Q: What are the two sequences?

A: The target is acyl-coenzyme A thioesterase THEM4 from Brevibacterium: MALSEMDAFEALEALKKVKRDPEQVAAWSDMIYEFVRTQDLIARANPPVEEIRQITEHLRAINQSAEKYEADELHRLWRVSRSDKQRGQALLPKFTQTHKDDDGVFSVHLRFGAYYLGANRVVHGGAQALAFDEGLGYMIMASDQPYSRTAYIKTEFRAPTPVDVDLIMRGWIEKVDGRKTFVRGELVWEDTVCTTVEGLWIALKPGHR

The starting binder, a 73-residue minibinder, is: MSRIESDGLSFEVDVEEVREGFAAVLGTLEIDGEEYLVDVIVYKTKDPNIAMVKVYFGDKELKPFKINLEEVN

Here is the predicted structure of the unmutated complex.
């Protein structure tokens, strides 16, 4: 266990500062799934004015409730879990069907709902970059590389990426040079490579006193 | 689903999911009688019977360790 190694004291102190309640995390996850469903429903909707006004009042009630529990970044529930069974945030689509082949090529499945529409049924380019940032970050976490942060992502849009279809994101580590991990990625619709990426993740330096 | 317990850490994972790539699950870590939720990433290595376990709390990565997939329930 990581607590039996040199970093155990620092990890333990961080854990003691931010206690997480399993029931709270599960309830948060259920709420986030509903929030994601709301995003897609609203993005596809054309309700009459009175219904829009009623939706506004519901949102105001939600805002009033959430405002009472404002917390600093460390204590927020947003992004509380990386689990594929729990969902802590709604910024990004959920990744499923995680696979890593014998050559280390990483893949996940994802779907962009209407909430991510740019125009003409095509996913917004920025949403694709967000997905690559998260997905290739998972690839790094599921590798022998230490925890790393994104230095850059360069995306090239080669074909339209449709909303509401099953997509495959592929990724691989191109090379490692000290603290630098150079990566490549692709977003694929059926047999079409819609978007490619090159990127750089940089490992955090070991703690110095 | 297989349950893994080590030094106060406890989590459940599908061994076949790990063999195909990785699994990301919630685990519990017991310290001084208190339970804390942690993120656990379990991923395969070149040895099909050995997986690496990484434990996260936010951006803090605890020291990783290996498990033998043939020795879990």
């Amino acid at each position: 266990m990581a607590l039996s190694e040199m970093d155990a004291f620092e990890a333990l102190e961080a854990l003691k500062k931010v206690k997480r309640d399993p029931e709270q995390v599960a309830a948060w996850s259920d709420m986030i799934y509903e929030f994601v469903r709301t995003q897609d429903l609203i993005a596809r909707a054309n309700p009459p004015v009175e219904e829009i006004r009623q939706i506004t009042e519901h949102l105001r009630a939600i805002n009033q409730s959430a405002e009472k529990y404002e917390a600093d970044e460390l204590h927020r529930l947003w992004r509380v879990s990386r689990s594929d069974k729990q969902r802590g945030q709604a910024l990004l689509p959920k990744f499923t069907q995680t696979h890593k082949d014998d050559d280390g090529v990483f893949s996940v499945h994802l779907r962009f709902g209407a909430y991510y529409l740019g125009a003409n049924r095509v996913v917004h380019g920025g949403a694709q970059a967000l997905a690559f940032d998260e997905g290739l970050g998972y690839m790094i976490m599921a590798s022998d590389q230490p925890y790393s942060r994104t230095a850059y992502i360069k995306t090239e849009f080669r074909a339209p990426t449709p909303v509401d279809v099953d997509l495959i994101m592929r990724g691989w580590i191109e090379k490692v040079d000290g603290r630098k991990t150079f990566v490549r990625g692709e977003l694929v619709w059926e047999d079409t490579v819609c978007t490619t990426v090159e990127g750089l993740w940089i490992a955090l330096k070991p703690g110095h006193r | 689903m297989s349950r893994i317990e080590s030094d106060g850490l406890s989590f459940e994972v599908d061994v076949e999911e790990v063999r195909e790539g990785f699994a990301a699950v919630l685990g519990t870590l017991e310290i001084d009688g208190e339970e804390y939720l942690v993120d656990v990433i379990v991923y395969k290595t070149k040895d099909p019977n050995i997986a690496m376990v990484k434990v996260y709390f936010g951006d803090k990565e605890l020291k990783p360790f290996k498990i033998n997939l043939e020795e879990v329930n």

Q: Where is the site?

A: It spans the target's helical stretch around Ala11 and Leu15, the loop carrying Arg82, the strand at Lys100, and the segment from Tyr138 to Tyr147. All structures and outcomes here are computed predictions, not measurements. Each mutant is compared with the reference, the best design so far.

Q: The first mutant has E17R, L29F and D39L. Helix residue Glu17 lies near target Asp84; in the strands, Leu29 touches target Leu3 and Asp39 salt-bridges target Arg82. Gain or loss?

A: A predicted loss, with no reliable placement of the binder. Leucine cannot pair with arginine, which may contribute, though any of the replacements could be responsible.

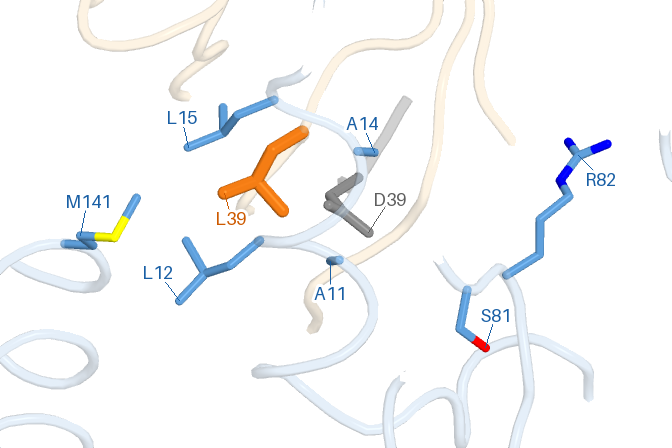
D39L near target Ser81 and Arg82, with the old side chain gray, the new one orange and target residues blue. These views use one predicted model apiece and draw its polar contacts as dashes; the text counts only contacts that most of the models share.

Q: Next come the strand replacements L26I, L29I and K54E. The leucines touch target Ser81 and Leu3, while Lys54 hydrogen-bonds to the target backbone at Met141, Ser143 and Gln145. How does the bound state respond?

A: It is predicted to be greatly destabilised, and its geometry is uncertain. Lysine can donate hydrogen bonds to backbone carbonyls, whereas glutamate would repel them, making K54E a plausible suspect.

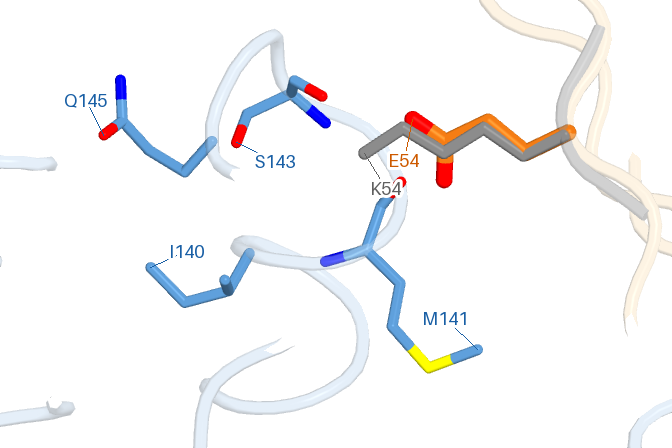
K54E, overlaid on the earlier pose, beside target Met141, Ser143 and Gln145.

Q: Take D39E, Y43R and K60E, all in strands. Asp39 pairs with target Arg82, Tyr43 lies against target Ala142 and hydrogen-bonds to Ser143 and Asp144, and Lys60 has no consistent partner. Is the interaction reinforced?

A: No, likely undermined, with no trustworthy pose. Glutamate keeps the charge but changes the reach, and arginine lacks tyrosine's ring; either might spoil the fit.

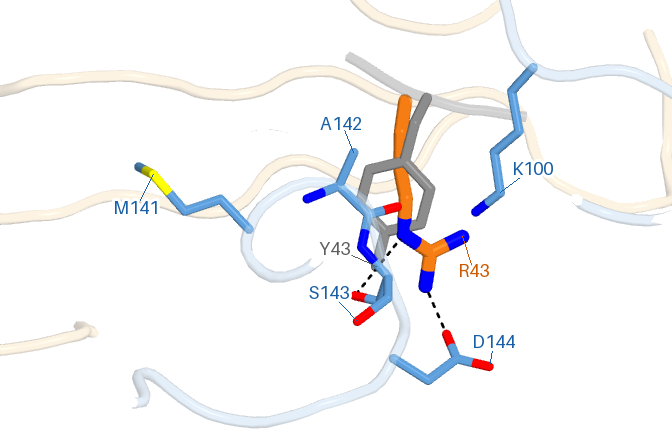
Y43R near target Ala142, Ser143 and Asp144.

Q: In the helix, Glu20 bonds through its backbone to target His99 and Lys100. In the strands, Ala23 has no regular contact and Tyr56 rests against target Met141 and Tyr147. True or false: E20A, A23V and Y56F boost affinity.

A: True, predicted affinity rises, and this becomes the reference. Ala20 keeps only the Lys100 bond, Val23 grazes target Asp84, and Phe56 retains tyrosine's partners. Shedding a hydroxyl may suit that nonpolar patch, but the credit cannot be divided.

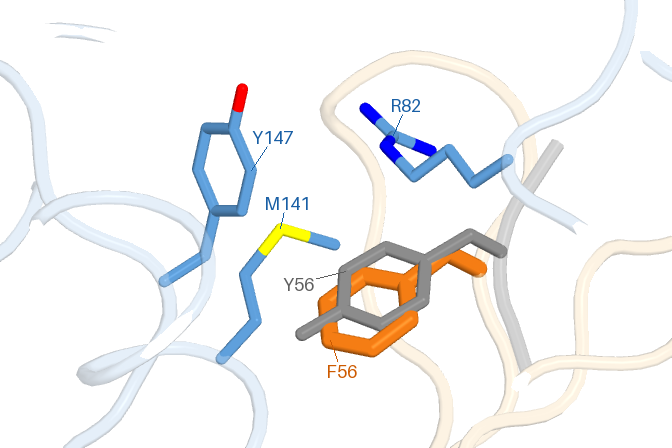
Y56F beside target Met141 and Tyr147.

Q: Strand residue Ile41 contacts target Met141 and Ala142, and Phe56 contacts target Met141 and Tyr147. Do I41T and F56N improve affinity?

A: No, modelled affinity drops. Thr41 keeps its neighbours, but Asn56 only skims the surface, and binder Gly58 and Glu61 lose hydrogen bonds. Polar side chains probably cover target Met141 poorly.

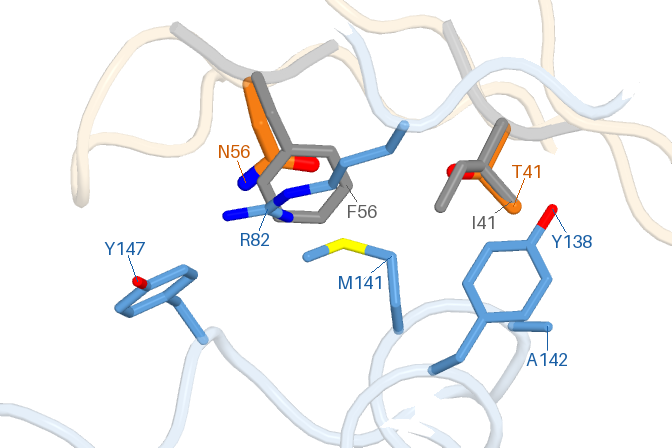
I41T and F56N near target Met141, Ala142 and Tyr147.

Q: What about G8K, at a loop position with no lasting contact, and D39W, at target Arg82's partner?

A: Seemingly a loss. Lys8 finds no partner, Trp39 merely brushes target Ser81, and binder Gly58 loses its bond to Arg82. The missing salt bridge is the likelier cause.

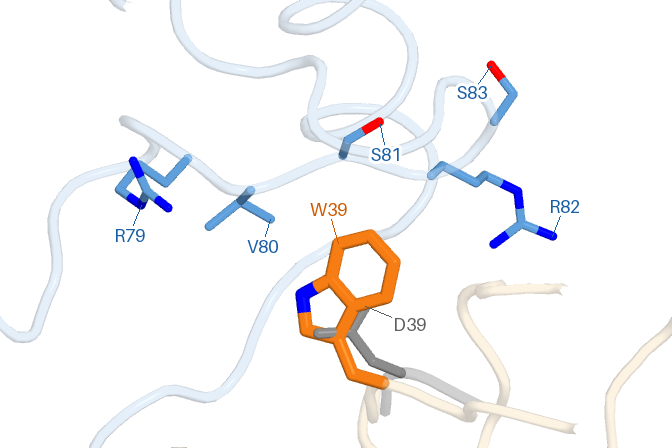
D39W beside target Ser81, Arg82 and Ser83.

Q: Consider A20H, A24H and L37D. Ala20 and strand residue Ala24 bond backbone to backbone with target Lys100 and Asp84, respectively; strand residue Leu37 touches target Arg20 and Pro22. What happens to the bound state?

A: It is destabilised in the prediction. His24 hydrogen-bonds to target Tyr138 and Asp37 to Arg20's backbone, but the original backbone pairings vanish, as does binder Glu34's salt bridge with target Lys19. Bulky histidines may keep the backbones apart.

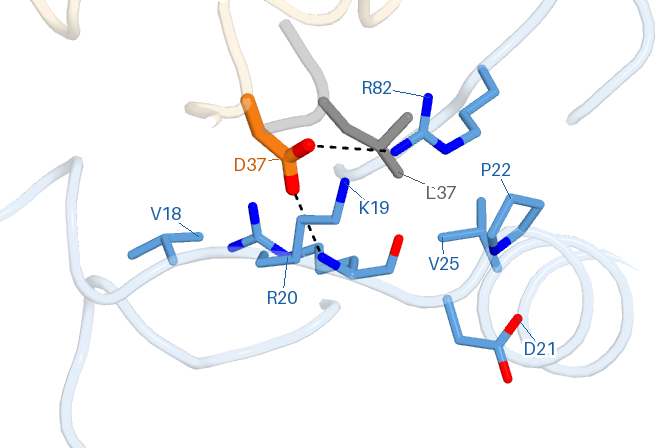
L37D near target Arg20 and Pro22.

Q: Ala24 also touches target Ser83, and strand residue Lys63 touches target Ser4. Do A24S and K63L reinforce the interaction?

A: No, it is likely left as is. Ser24 keeps the Asp84 pairing, bonds to target Arg82's backbone and meets Tyr138; Leu63 touches target Leu3. Serine seems small enough to fit, but the added contacts bring no clear advantage.

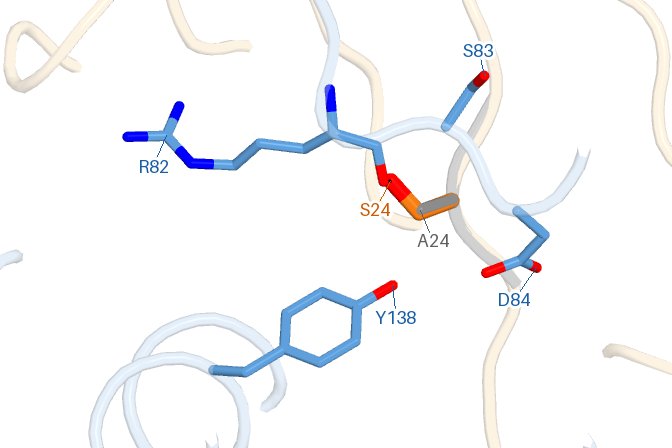
A24S among target Arg82, Ser83, Asp84 and Tyr138.

Q: Pro64, in the last strand, makes no sustained contact. True or false: P64K raises affinity.

A: True, computed affinity goes up, giving a new reference. Lys64 has no steady partner either. Elsewhere, binder Phe57 gains target Leu74, while Phe56 loses target Tyr147. These shifts do not explain the result; removing proline may let the strand settle better.

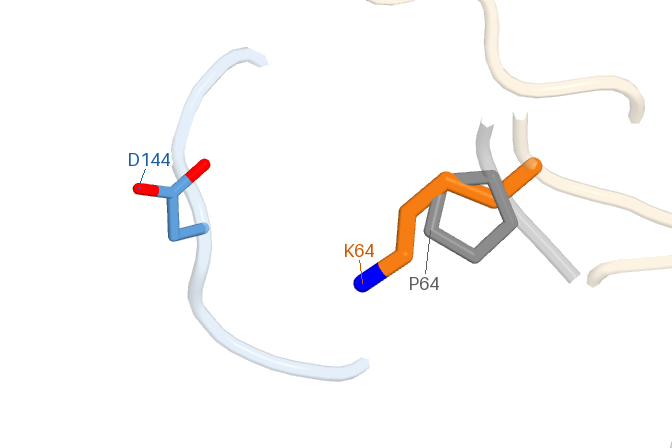
P64K with target Asp144.

Q: Loop residue Asp7 now has no stable contact, while strand residue Phe22 lies against target Thr98, Phe106, Tyr138 and Ala142. Do D7N and F22A improve affinity?

A: Yes, predicted affinity improves, and both enter the reference. Asn7 stays unengaged, and Ala22 only grazes Thr98, Tyr138 and Ala142. Perhaps the ring was crowding the interface, or the lost charge helps; the contacts cannot settle it.

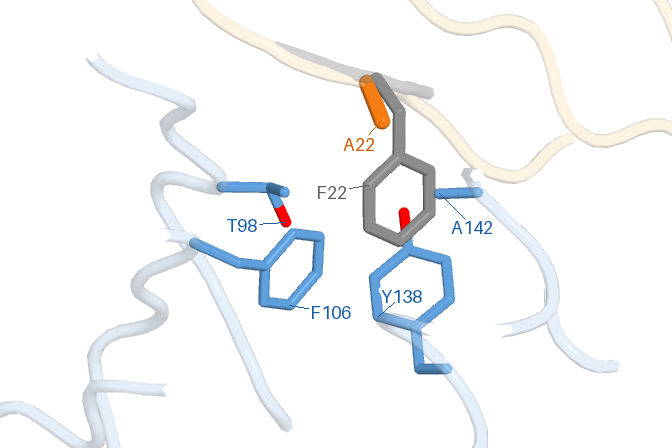
F22A near target Thr98, Phe106, Tyr138 and Ala142.

Q: In the strands, Glu35 brushes target Lys19, Met52 brushes target Asp144, and Lys60 now touches target Ala11. Are E35D, M52S and K60Q a gain or a loss?

A: Seemingly a wash. Asp35 loses its faint contact, while Ser52 and Gln60 keep their neighbours. These positions look peripheral.

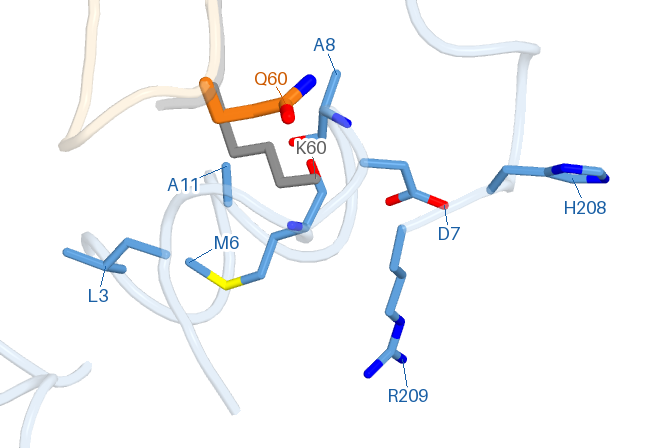
K60Q, from the triple mutant, near target Ala11 and Arg209.

Q: How does K60Q alone, beside target Ala11, affect the bound state?

A: It is predicted to be essentially unaltered. Gln60 touches Ala11 and also target Arg209, suggesting that this contact does not need lysine's charge.

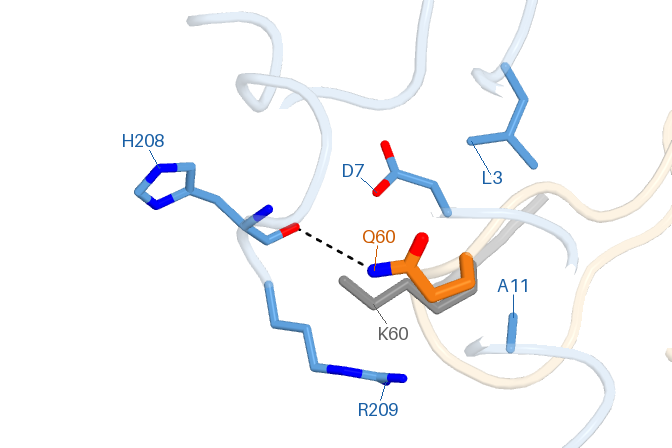
K60Q alone, near target Asp7, Ala11 and Arg209.

Q: Strand residue Tyr36 covers target Leu15 and Lys16, Asp39 pairs with target Arg82, and Tyr43 bonds to target Ser143 and Asp144. Do Y36M, D39T and Y43Q reinforce the interaction?

A: No, it is likely undermined severely. Met36 keeps its partners, but Thr39 gives up the salt bridge and backbone bond to Arg82, and Gln43 trades Asp144 for target Lys100. Binder Gly58 and Asp59 also lose hydrogen bonds. Disturbing separate polar anchors together may explain so large a drop.

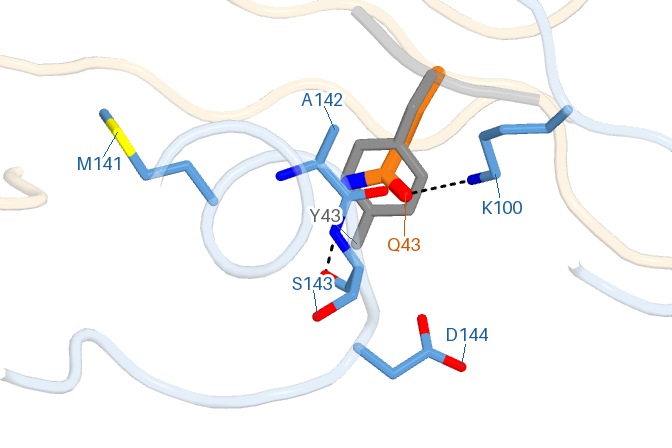
Y43Q near target Lys100, Ser143 and Asp144.

Q: Asp39 holds target Arg82, Ile41 touches target Tyr138, Met141 and Ala142, and Phe56 touches Met141. True or false: D39Q, I41V and F56L boost affinity.

A: False; expected affinity goes down. Gln39 keeps the backbone bond without the salt bridge, and binder Gly58 again releases Arg82. Val41 loses Tyr138, while Leu56 still meets Met141. Lost charge and thinner nonpolar cover may both matter.

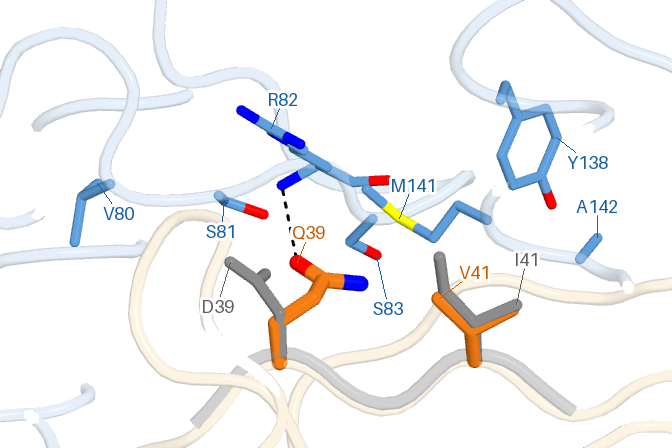
D39Q and I41V near target Arg82, Tyr138, Met141 and Ala142.

Q: Lys63 has no persistent contact in this reference. Does K63L alone improve affinity?

A: No, predicted affinity is about steady. Leu63 also stays clear of the target, which probably explains the indifference.

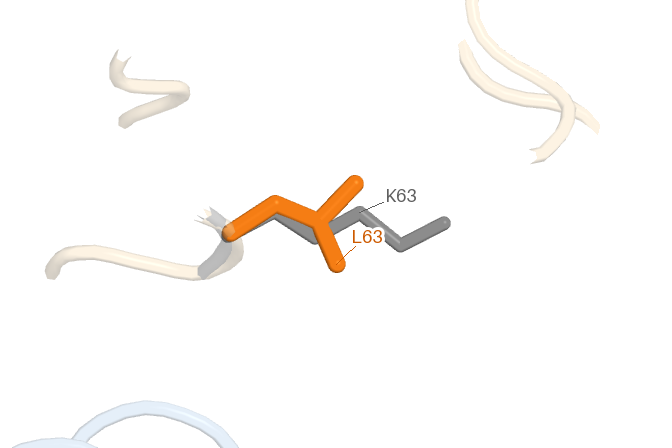
K63L, with no target residue close enough to draw.

Q: And M52S with K60Q, where the old residues brush target Asp144 and touch target Ala11?

A: Seemingly neither gain nor loss. Both contacts persist, so neither appears to demand a particular side chain.

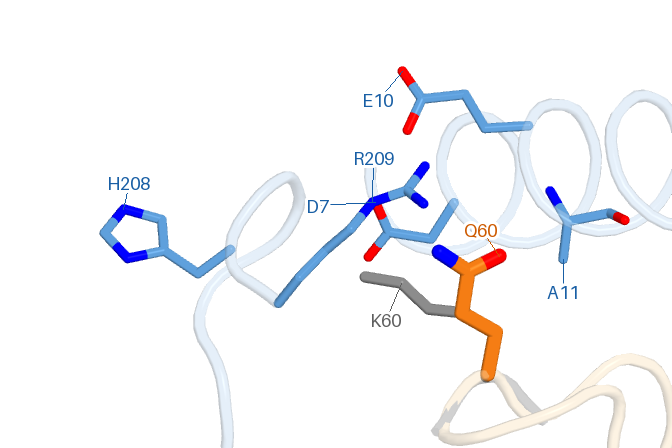
K60Q, from the double mutant, near target Glu10, Ala11 and Arg209.

Q: Which design is best overall?

A: The reference carrying D7N, E20A, F22A, A23V, Y56F and P64K. It is predicted to bind far better than the start, with a confidently modelled interface: MSRIESNGLSFEVDVEEVRAGAVAVLGTLEIDGEEYLVDVIVYKTKDPNIAMVKVFFGDKELKKFKINLEEVN

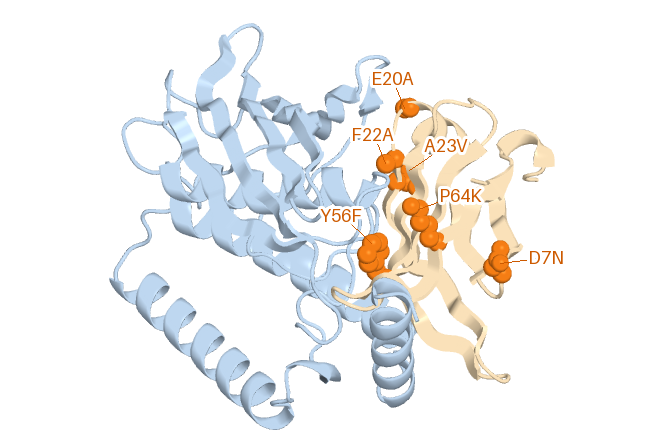
The final complex, target pale blue and binder pale orange, with side chains that differ from the start as orange spheres.

Q: What does this target want from a binder?

A: The predictions favor aspartate at binder position 39, facing target Arg82. Every mutant replacing it fares worse, even with glutamate, though each carries other replacements too. They also favor keeping binder Lys54 against the target backbone around Met141 to Gln145, and binder Tyr43 against target Ser143 and Asp144.

Nonpolar cover comes from binder Ile41 and Phe56 over target Met141, Tyr36 and Phe57 over target Leu15, and Leu37 by target Pro22. Small residues appear to suit binder positions 20 and 24, where the backbones pair. Alanine suffices at 22, lysine beats proline at 64, and 52, 60 and 63 tolerate the replacements tried.

The predictions argue against removing the acid at 39, putting one at 54, making 41 and 56 polar or smaller, and crowding the backbone pairings.